Antibody Fv designs against a Halothiobacillus NYN domain-containing protein

Target sequence: MIVQAVWVDLAALFDFQPDDKLVLFPDALDAFEQWRALELKVVGITADVRRYGSRLSSVFDETFVVIDRPLPQWRQMETWLDLAQEMAVSPEQIVFITSTPMLMSFARRAGLRTVGVLRDPHTMAVLDGYWVDSLTDIDWQDPRFFE

Starting Fv, with heavy and light chains each numbered sequentially: VH: EVQLVQSGAEVKKPGASVKVSCKASGYTFTDRYIYWVRQAPGQGLEWIGEITPLRGRTNFNEKFKSRATLTVDTSTSTAYLELSSLRSEDTAVYYCARSGGSGYWGQGTLVTVSS VL: DIQMTQSPSSLSASVGDRVTITCKASQNVGLWLAWFQQKPGKAPKGLIRSASYLESGVPSRFSGSGSGTDFTLTISSLQPEDFATYYCQQLSNRPYTFGQGTKVEIK

Backbone model:
């Protein structure tokens, strides 16, 4: 498998409840275990790590690296490329997972492989690219990950 | 409060087996990996392997893979390391540790292998 | 296996000193590096994860830096409770190997 890393939008892992309750989506821990079983480097990305507080370290282990950059920086191709270089991976060795079509398009323009996860049924009127209902539905044997 | 409490010290002869227990409390046991690490007297730390309590999946340092067994009992929130075909160089303190968050290690279990 | 080499193996320092410990990986481990403190007769305690992320409850005088193959743990003003052995660990590739340790002793 050419893919060596999973970069995941933290918003795809945590469900922000109406009463400010922060809950992990049911598929998140199983997915993380699957990614580690595939020996993938796992990186969580966010525009504001303060939204998650201590929940990140209380839920994910030391192999989960978190990168926090202001939202305007994620719009810039250089942000993705510079981070990939810092981690000694090329963009095509990364699968970026997000529930946000805009972030998906930014990563794709930087040359990352991308997968969308459906988290809000009302925002999915027009979808382009590879989308799944659950993080555990990603087919890691798909030929697009082996080239 | 997160706690990992290990079984007591063991003295074994070469060729025997040992089973060390690690009882977890203060968190949802199936949410985290359990790591096993050992430390020979006066030496550094050596990663033995890990287990995911949710599904029982294991990964081992190849050095131990043929002799080590990691298991869990989710009904008692307890992890186990069994090491067989013991040798004198297996004399060490064996630690369990919960993944994530600092300072969540068991107190250690001294295993002494002597003829 | 990835070898982790710490420098120095031991050092003597006084309360208030700035202490720097380095850790070098035999291959690129990105940001996947943790630092641990161990006092005699005790289990190790995590200090830093992800090369520079300070664990909860760890005093701010501890800091970590580096990426790739070269990493540094710094104690900005050494305190009496900081005399211990320090270990780095890479978490990039199994087996998750440790450095040989650096003993920080009172001068």
């Amino acid at each position: 498998m050419i893919v060596q890393a999973v970069w995941v939008d933290l918003a795809a892992l945590f469900d922000f409840q109406p009463d400010d309750k922060l809950v992990l989506f049911p598929d998140a821990l199983d997915a993380f275990e699957q990614w580690r079983a595939l020996e993938l480097k796992v990186v969580g990305i966010t525009a504001d790590v303060r939204r998650y507080g201590s929940r990140l370290s209380s839920v994910f282990d030391e192999t989960f690296v978190v990168i926090d950059r202001p939202l305007p920086q994620w719009r810039q191709m250089e942000t993705w490329l510079d981070l990939a270089q810092e981690m000694a991976v090329s963009p095509e060795q990364i699968v970026f997972i997000t529930s946000t079509p805009m972030l998906m398009s930014f990563a794709r323009r930087a040359g990352l492989r991308t997968v969308g996860v459906l988290r809000d049924p009302h925002t999915m009127a027009v979808l382009d690219g590879y989308w799944v209902d659950s993080l555990t539905d990603i087919d890691w044997q798909d030929p697009r990950f082996f080239e | 409060e997160v706690q990992l409490v290990q079984s007591g010290a063991e003295v074994k002869k070469p060729g025997a087996s040992v089973k060390v227990s690690c009882k977890a409390s203060g968190y949802t046991f199936t949410d985290r990996y359990i790591y096993w690490v050992r430390q020979a007297p006066g030496q550094g730390l050596e990663w033995i392997g890990e287990i995911t309590p949710l599904r029982g999946r294991t990964n081992f340092n190849e050095k131990f893979k043929s002799r080590a067994t990691l298991t869990v009992d989710t009904s008692t929130s307890t992890a186990y390391l069994e090491l067989s075909s013991l040798r004198s160089e297996d004399t060490a303190v064996y630690y369990c540790a919960r993944s994530g968050g600092s300072g969540y290690w068991g107190q250690g279990t001294l295993v002494t292998v002597s003829s | 296996d990835i070898q982790m080499t710490q420098s120095p193996s031991s050092l003597s320092a006084s309360v208030g000193d700035r202490v720097t410990i380095t850790c070098k990986a035999s291959q690129n481990v990105g940001l996947w590096l943790a630092w641990f403190q161990q006092k005699p007769g005790k289990a190790p305690k995590g200090l830093i994860r992800s090369a520079s992320y300070l664990e909860s409850g760890v005093p701010s005088r501890f800091s970590g830096s580096g990426s790739g193959t070269d990493f540094t743990l710094t104690i900005s003003s050494l305190q009496p409770e900081d005399f211990a052995t320090y270990y780095c660990q890479q978490l990039s590739n199994r087996p998750y190997t440790f450095g040989q340790g650096t003993k920080v002793e009172i001068k």

All structures and binding effects here come from computation rather than measurement.

Variant 1. Light Trp32Arg and light Tyr96Lys are made together on the starting design, the first incumbent. Trp32, in CDR-L1, lies against target Lys41, Val43, Thr63 and Val65 and hydrogen-bonds to the Thr63 backbone. Tyr96, in CDR-L3, hydrogen-bonds to target Arg36 and touches Thr63. The pair brings a large loss in predicted affinity and is dropped. No reliable binding pose emerges. Both edits replace an aromatic ring with a positive charge near a basic target residue, a plausible cause, but their effects cannot be separated here.

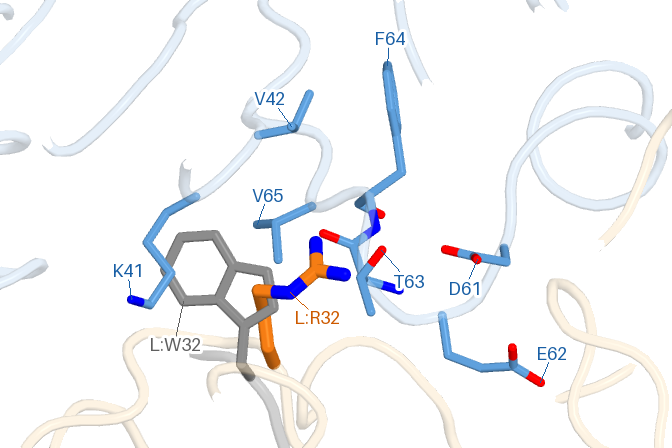
Light Trp32Arg, overlaid on the earlier design's pose near target Lys41, Thr63 and Val65, with the old side chain gray, the new one orange and target residues blue. Here and below, any dashes link polar atoms that lie close in one sampled model; the description keeps to bonds found in a majority of the models.

Variant 2. Heavy Ser99Asn changes a CDR-H3 residue that rests against Asp61 in a target loop. With this edit, predicted affinity holds steady, and the incumbent stays. Asn99 keeps the same contact. Heavy Tyr35 gains a hydrogen bond to target Arg36, while the light Ser92 backbone loses one to target Lys41. One small polar residue seems to serve about as well as another in this setting.

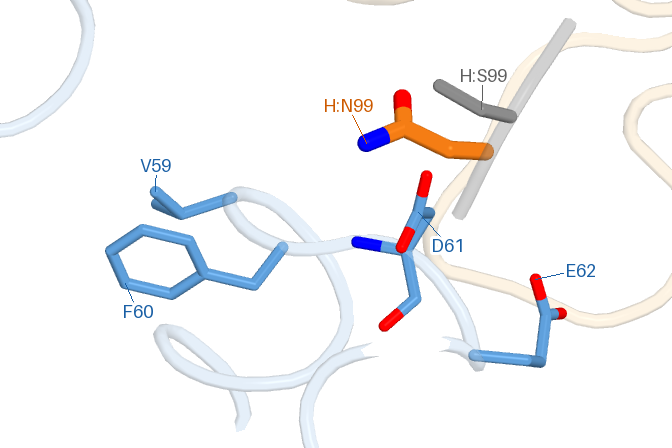
Heavy Ser99Asn beside target Val59, Phe60, Asp61 and Glu62.

Variant 3. Light Arg49Asn alters a framework residue that touches target Ser57 and Glu62 and hydrogen-bonds to the backbone of Phe60 and Asp61. The expected effect on affinity is detrimental, and Arg49 is retained. Asn49 makes no lasting contact with the target. It is probably too short to reach the loop backbone, and it lacks the positive charge that suits this acidic stretch.

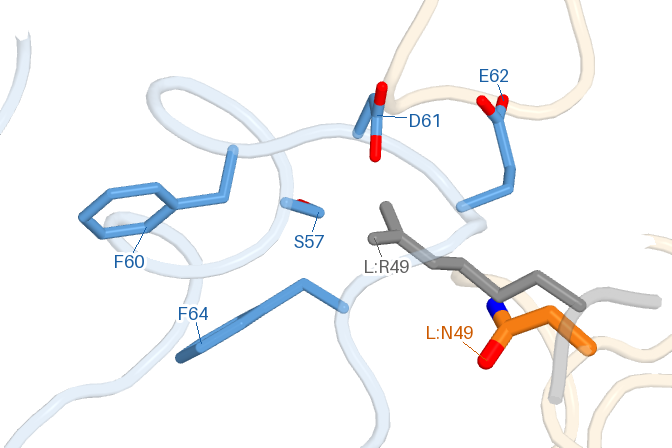
Light Arg49Asn with target Ser57, Phe60, Asp61 and Glu62.

Variant 4. Light Ser56Tyr enlarges a CDR-L2 residue that has no regular contact with the target. The result is parity in predicted affinity, so the incumbent stands. Tyr56 reaches target Ser54, and light Tyr53 meets target Val66. However, the salt bridge from heavy Arg57 to target Glu33 disappears, as does the bond from light Ser92 to target Lys41. The gains and losses may cancel.

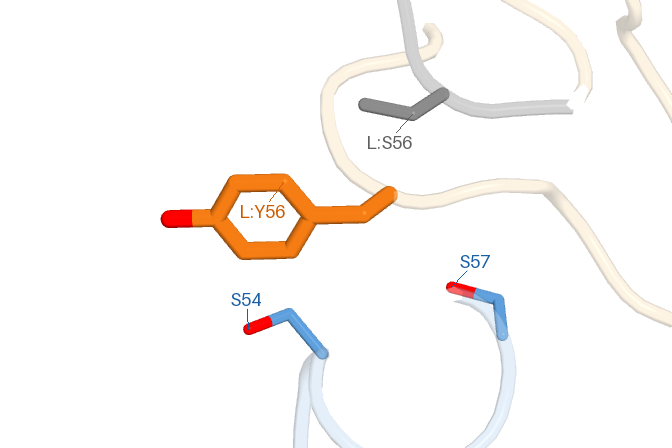
Light Ser56Tyr near target Ser54 and Ser57.

Variant 5. Light Ser50Ala is paired with light Tyr96Lys. Ser50, in CDR-L2, sits against target Val65, while Tyr96 contacts target Arg36 and Thr63. Predicted affinity falls sharply, and neither edit is kept. The complex again has no dependable pose. Tyr96Lys is shared with variant 1, and a lysine beside target Arg36 could be repelled, but the loss of the Ser50 hydroxyl may also matter.

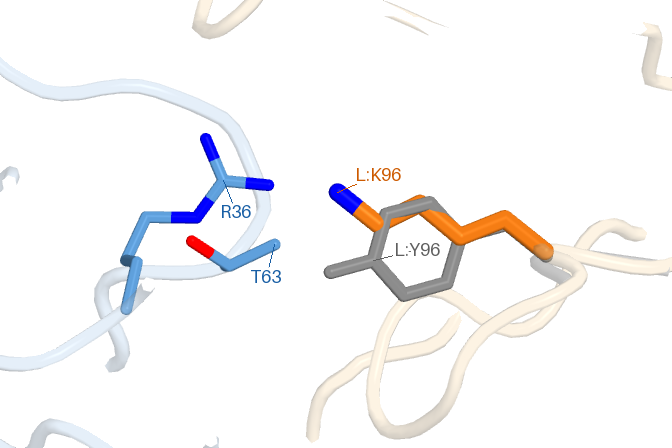
Light Tyr96Lys, overlaid on the earlier design's pose, with target Arg36 and Thr63.

Variant 6. Heavy Tyr35Met replaces a CDR-H1 residue that hydrogen-bonds to target Asp61. No real effect on affinity is expected, and the incumbent is unchanged. Met35 has no persistent target contact, although heavy Tyr33 now leans on Asp61. Light Ser92 and Tyr96 lose their hydrogen bonds to target Lys41 and Arg36. The Tyr35 bond appears dispensable, perhaps because Tyr33 partly compensates.

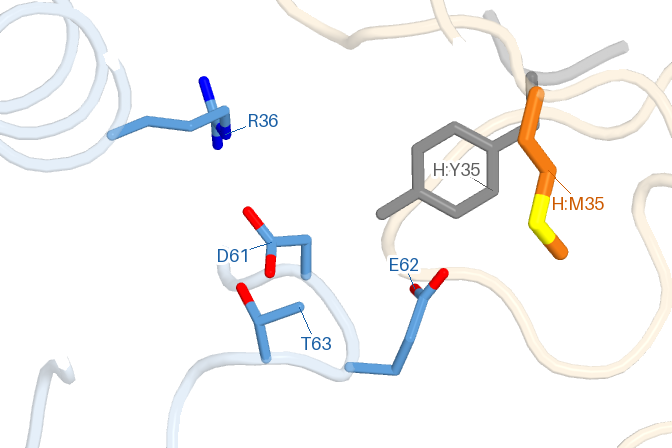
Heavy Tyr35Met with target Arg36, Asp61, Glu62 and Thr63.

Variant 7. Heavy Ser99Asn and light Ser56Tyr are now combined. In the incumbent, Ser99 touches target Asp61 and Ser56 has no steady partner. Together they yield a gain in predicted affinity, and this variant becomes the incumbent. Asn99 stays against Asp61 and Tyr56 reaches target Ser54. CDR-L2 also engages more widely: light Ser50 hydrogen-bonds to the target Val66 backbone, light Tyr53 touches target Val49, and light Glu55 hydrogen-bonds to target Ser57. Heavy Arg32 stops leaning on target Ser58, and light Ser92 loses its bond to target Lys41. Since each edit is neutral alone, the benefit may come from a small shift that seats CDR-L2 better when both are present.

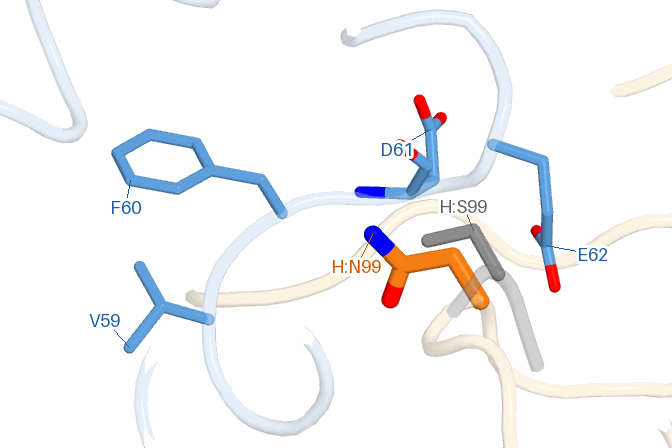
Heavy Ser99Asn with target Val59 through Glu62.

Variant 8. Light Leu31Phe and light Glu55Phe add aromatic rings to CDR-L1 and CDR-L2. Leu31 touches target Val65. Glu55 hydrogen-bonds to target Ser57 but lies close to the like-charged Glu62. Predicted affinity rises, and both edits pass into the new incumbent. Phe31 spans a largely hydrophobic patch formed by target strand residues Val65 and Ile67 and helix residues Leu83, Glu86 and Met87. Phe55 rests against Glu62, and heavy Asn99 trades its contact with target Asp61 for a hydrogen bond to the Ser57 backbone. Better burial and relief of charge repulsion are both plausible, and neither edit can take sole credit.

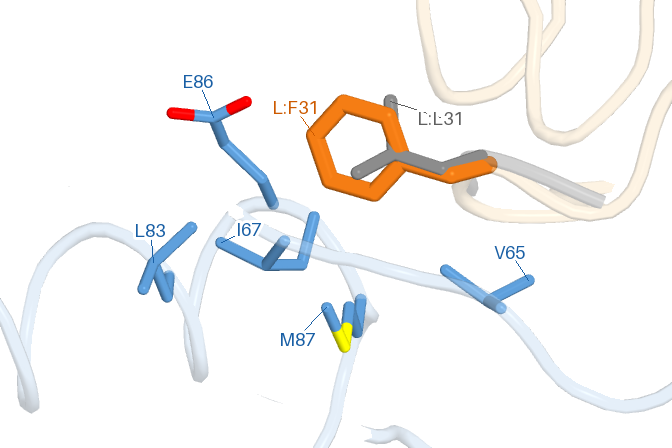
Light Leu31Phe with target Val65, Ile67, Leu83, Glu86 and Met87.

Variant 9. Light Gly30Trp places a large ring next to Phe31, where the glycine only grazes target Glu86 and Met87. The expected effect on affinity is strongly detrimental, and Gly30 stays. The variant has no credible docked pose. There may be no room for tryptophan against the target helix, or CDR-L1 may need the backbone freedom of glycine.

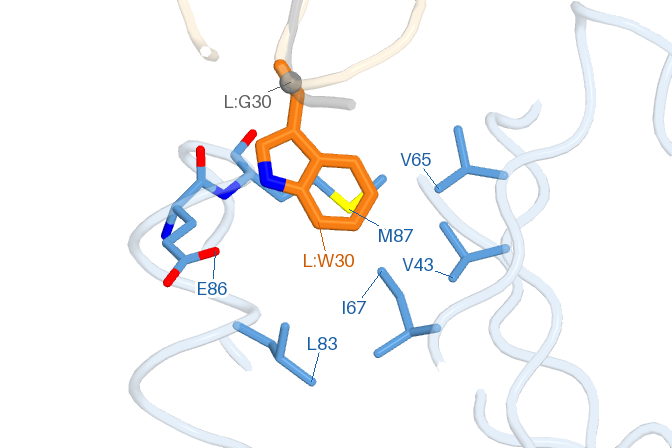
Light Gly30Trp near target Leu83, Glu86 and Met87.

Variant 10. Heavy Arg57Tyr changes a CDR-H2 residue that forms a salt bridge with target Glu33 and touches Ala37 on the same helix. It gives a large loss in predicted affinity and is set aside. Tyr57 finds no stable partner, and heavy Arg55 no longer lies against Glu33. New contacts from heavy Arg32 to the target Val59 backbone and heavy Asn99 to target Asp61 do not compensate. This acidic helix face probably favors a long, positive side chain, although variant 4 loses the same bridge at no net cost, so the bridge may not be the whole explanation.

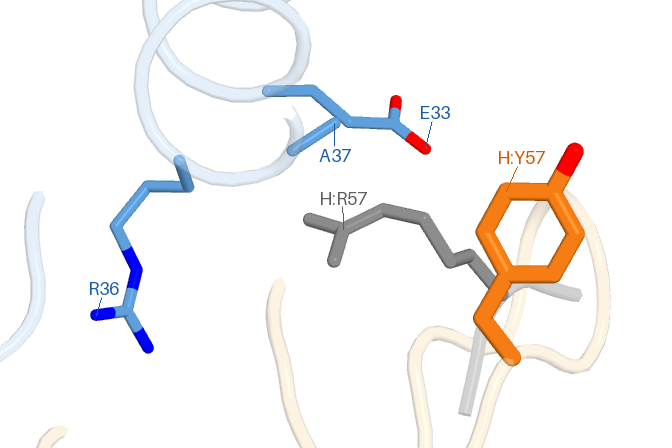
Heavy Arg57Tyr with target Glu33, Arg36 and Ala37.

Variant 11. Heavy Arg55Tyr accompanies the reversion light Phe31Leu. Arg55, in CDR-H2, forms salt bridges with target Asp30 and Glu33, and Phe31 covers the patch from target Val65 to Met87. Predicted affinity drops steeply, and the incumbent keeps both residues. Tyr55 hydrogen-bonds to Asp30 and touches Glu33, but cannot pair charges with them. Leu31 retains most of the patch but misses target Leu83. Heavy Tyr33 gains a hydrogen bond to target Glu33. The lost charge and the reduced hydrophobic cover could each contribute.

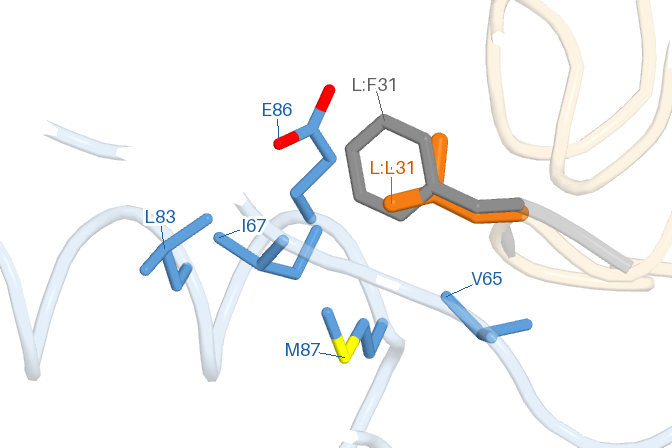
Light Phe31Leu with target Val65, Ile67, Leu83, Glu86 and Met87.

Variant 12. Heavy Arg32Gly removes a CDR-H1 side chain that lies against target Ser58 and Val59 and hydrogen-bonds to the Ser58 backbone. The expected effect on affinity is beneficial, and the variant takes over as incumbent. Gly32 only brushes Val59, but heavy Arg98 now contacts Ser58 and bonds to its backbone. Heavy Asn99 regains target Asp61, while heavy Arg55 loses its salt bridge to target Glu33. Removing the bulky arginine probably lets CDR-H3 settle against the end of the target helix.

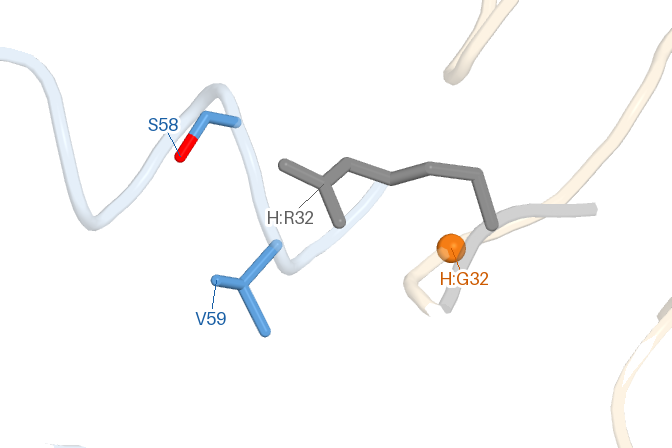
Heavy Arg32Gly beside target Ser58 and Val59.

Variant 13. Light Trp32Arg is now tried alone. In the incumbent, Trp32 touches target Lys41, Val43, Thr63, Val65 and Met87 and hydrogen-bonds to the Thr63 backbone. The outcome is a large loss in predicted affinity, and Trp32 stays. No trustworthy pose is found. Arginine probably cannot replace the broad ring on this largely nonpolar surface, and it brings a positive charge near Lys41. This edit could therefore account for variant 1 by itself, leaving the role of light Tyr96Lys uncertain.

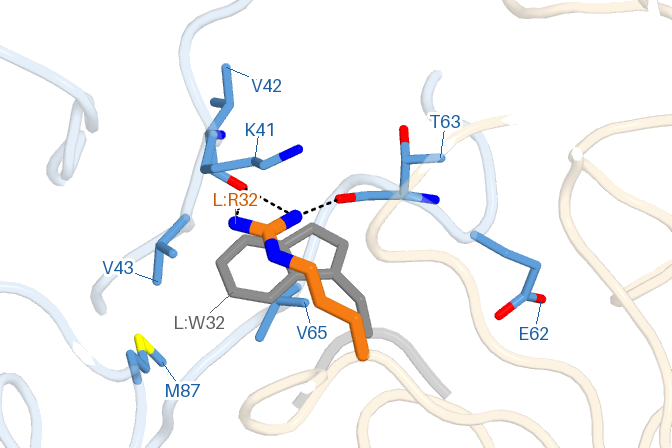
Light Trp32Arg with target Lys41, Val43, Thr63, Val65 and Met87.

Variant 14. Heavy Gly100Lys adds a positive side chain to CDR-H3, where the glycine makes only faint contact with target Glu62. Predicted affinity falls a long way, and the edit is discarded. Lys100 merely skims target Asp61, Glu62 and Thr63, forming no salt bridge despite the nearby acids. The contacts do not explain a loss this large; the loop may need glycine's small size or flexibility.

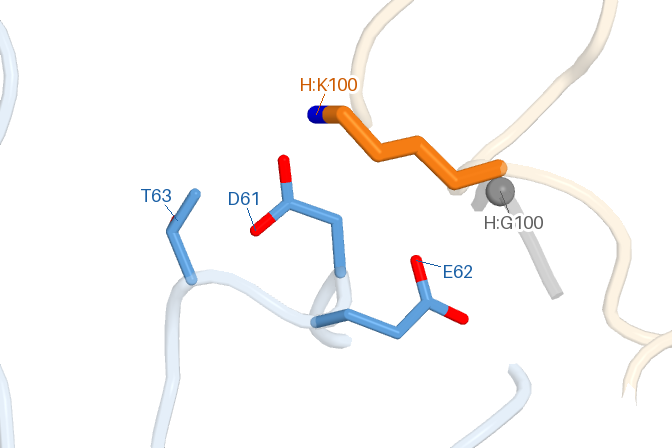
Heavy Gly100Lys with target Asp61, Glu62 and Thr63.

The best design overall is variant 12, which carries heavy Arg32Gly and Ser99Asn and light Leu31Phe, Glu55Phe and Ser56Tyr. Its predicted affinity is far above that of the starting design, and its interface is modelled with confidence.

Final sequence: VH: EVQLVQSGAEVKKPGASVKVSCKASGYTFTDGYIYWVRQAPGQGLEWIGEITPLRGRTNFNEKFKSRATLTVDTSTSTAYLELSSLRSEDTAVYYCARNGGSGYWGQGTLVTVSS VL: DIQMTQSPSSLSASVGDRVTITCKASQNVGFWLAWFQQKPGKAPKGLIRSASYLFYGVPSRFSGSGSGTDFTLTISSLQPEDFATYYCQQLSNRPYTFGQGTKVEIK

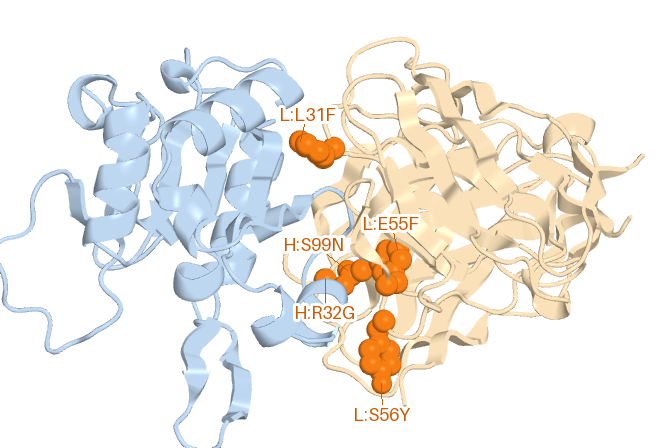
The whole final complex, with the target pale blue, the binder pale orange and side chains that differ from the start shown as orange spheres.

The predictions favor aromatic cover of the target surface around Val43, Val65, Ile67, Leu83 and Met87. Light Trp32 has the clearest support, while light Phe31 is tested only alongside other edits. Around the acidic target loop from Phe60 to Phe64, they favor light Arg49 for backbone hydrogen bonds and, tentatively, an uncharged ring at light 55. The target helix bearing Asp30 and Glu33 appears to want positive partners, at heavy Arg57 and, less certainly, heavy Arg55. Near target Ser54 to Val59, the favored arrangement pairs heavy Asn99 with light Tyr56 and keeps heavy 32 small, apparently making way for heavy Arg98.

The predictions argue against tryptophan at light Gly30, lysine at heavy Gly100, shortening light Arg49 to asparagine, and removing the positive charges from CDR-H2. They also disfavor arginine at light 32 near target Lys41 and, on weaker evidence, lysine at light 96 beside target Arg36.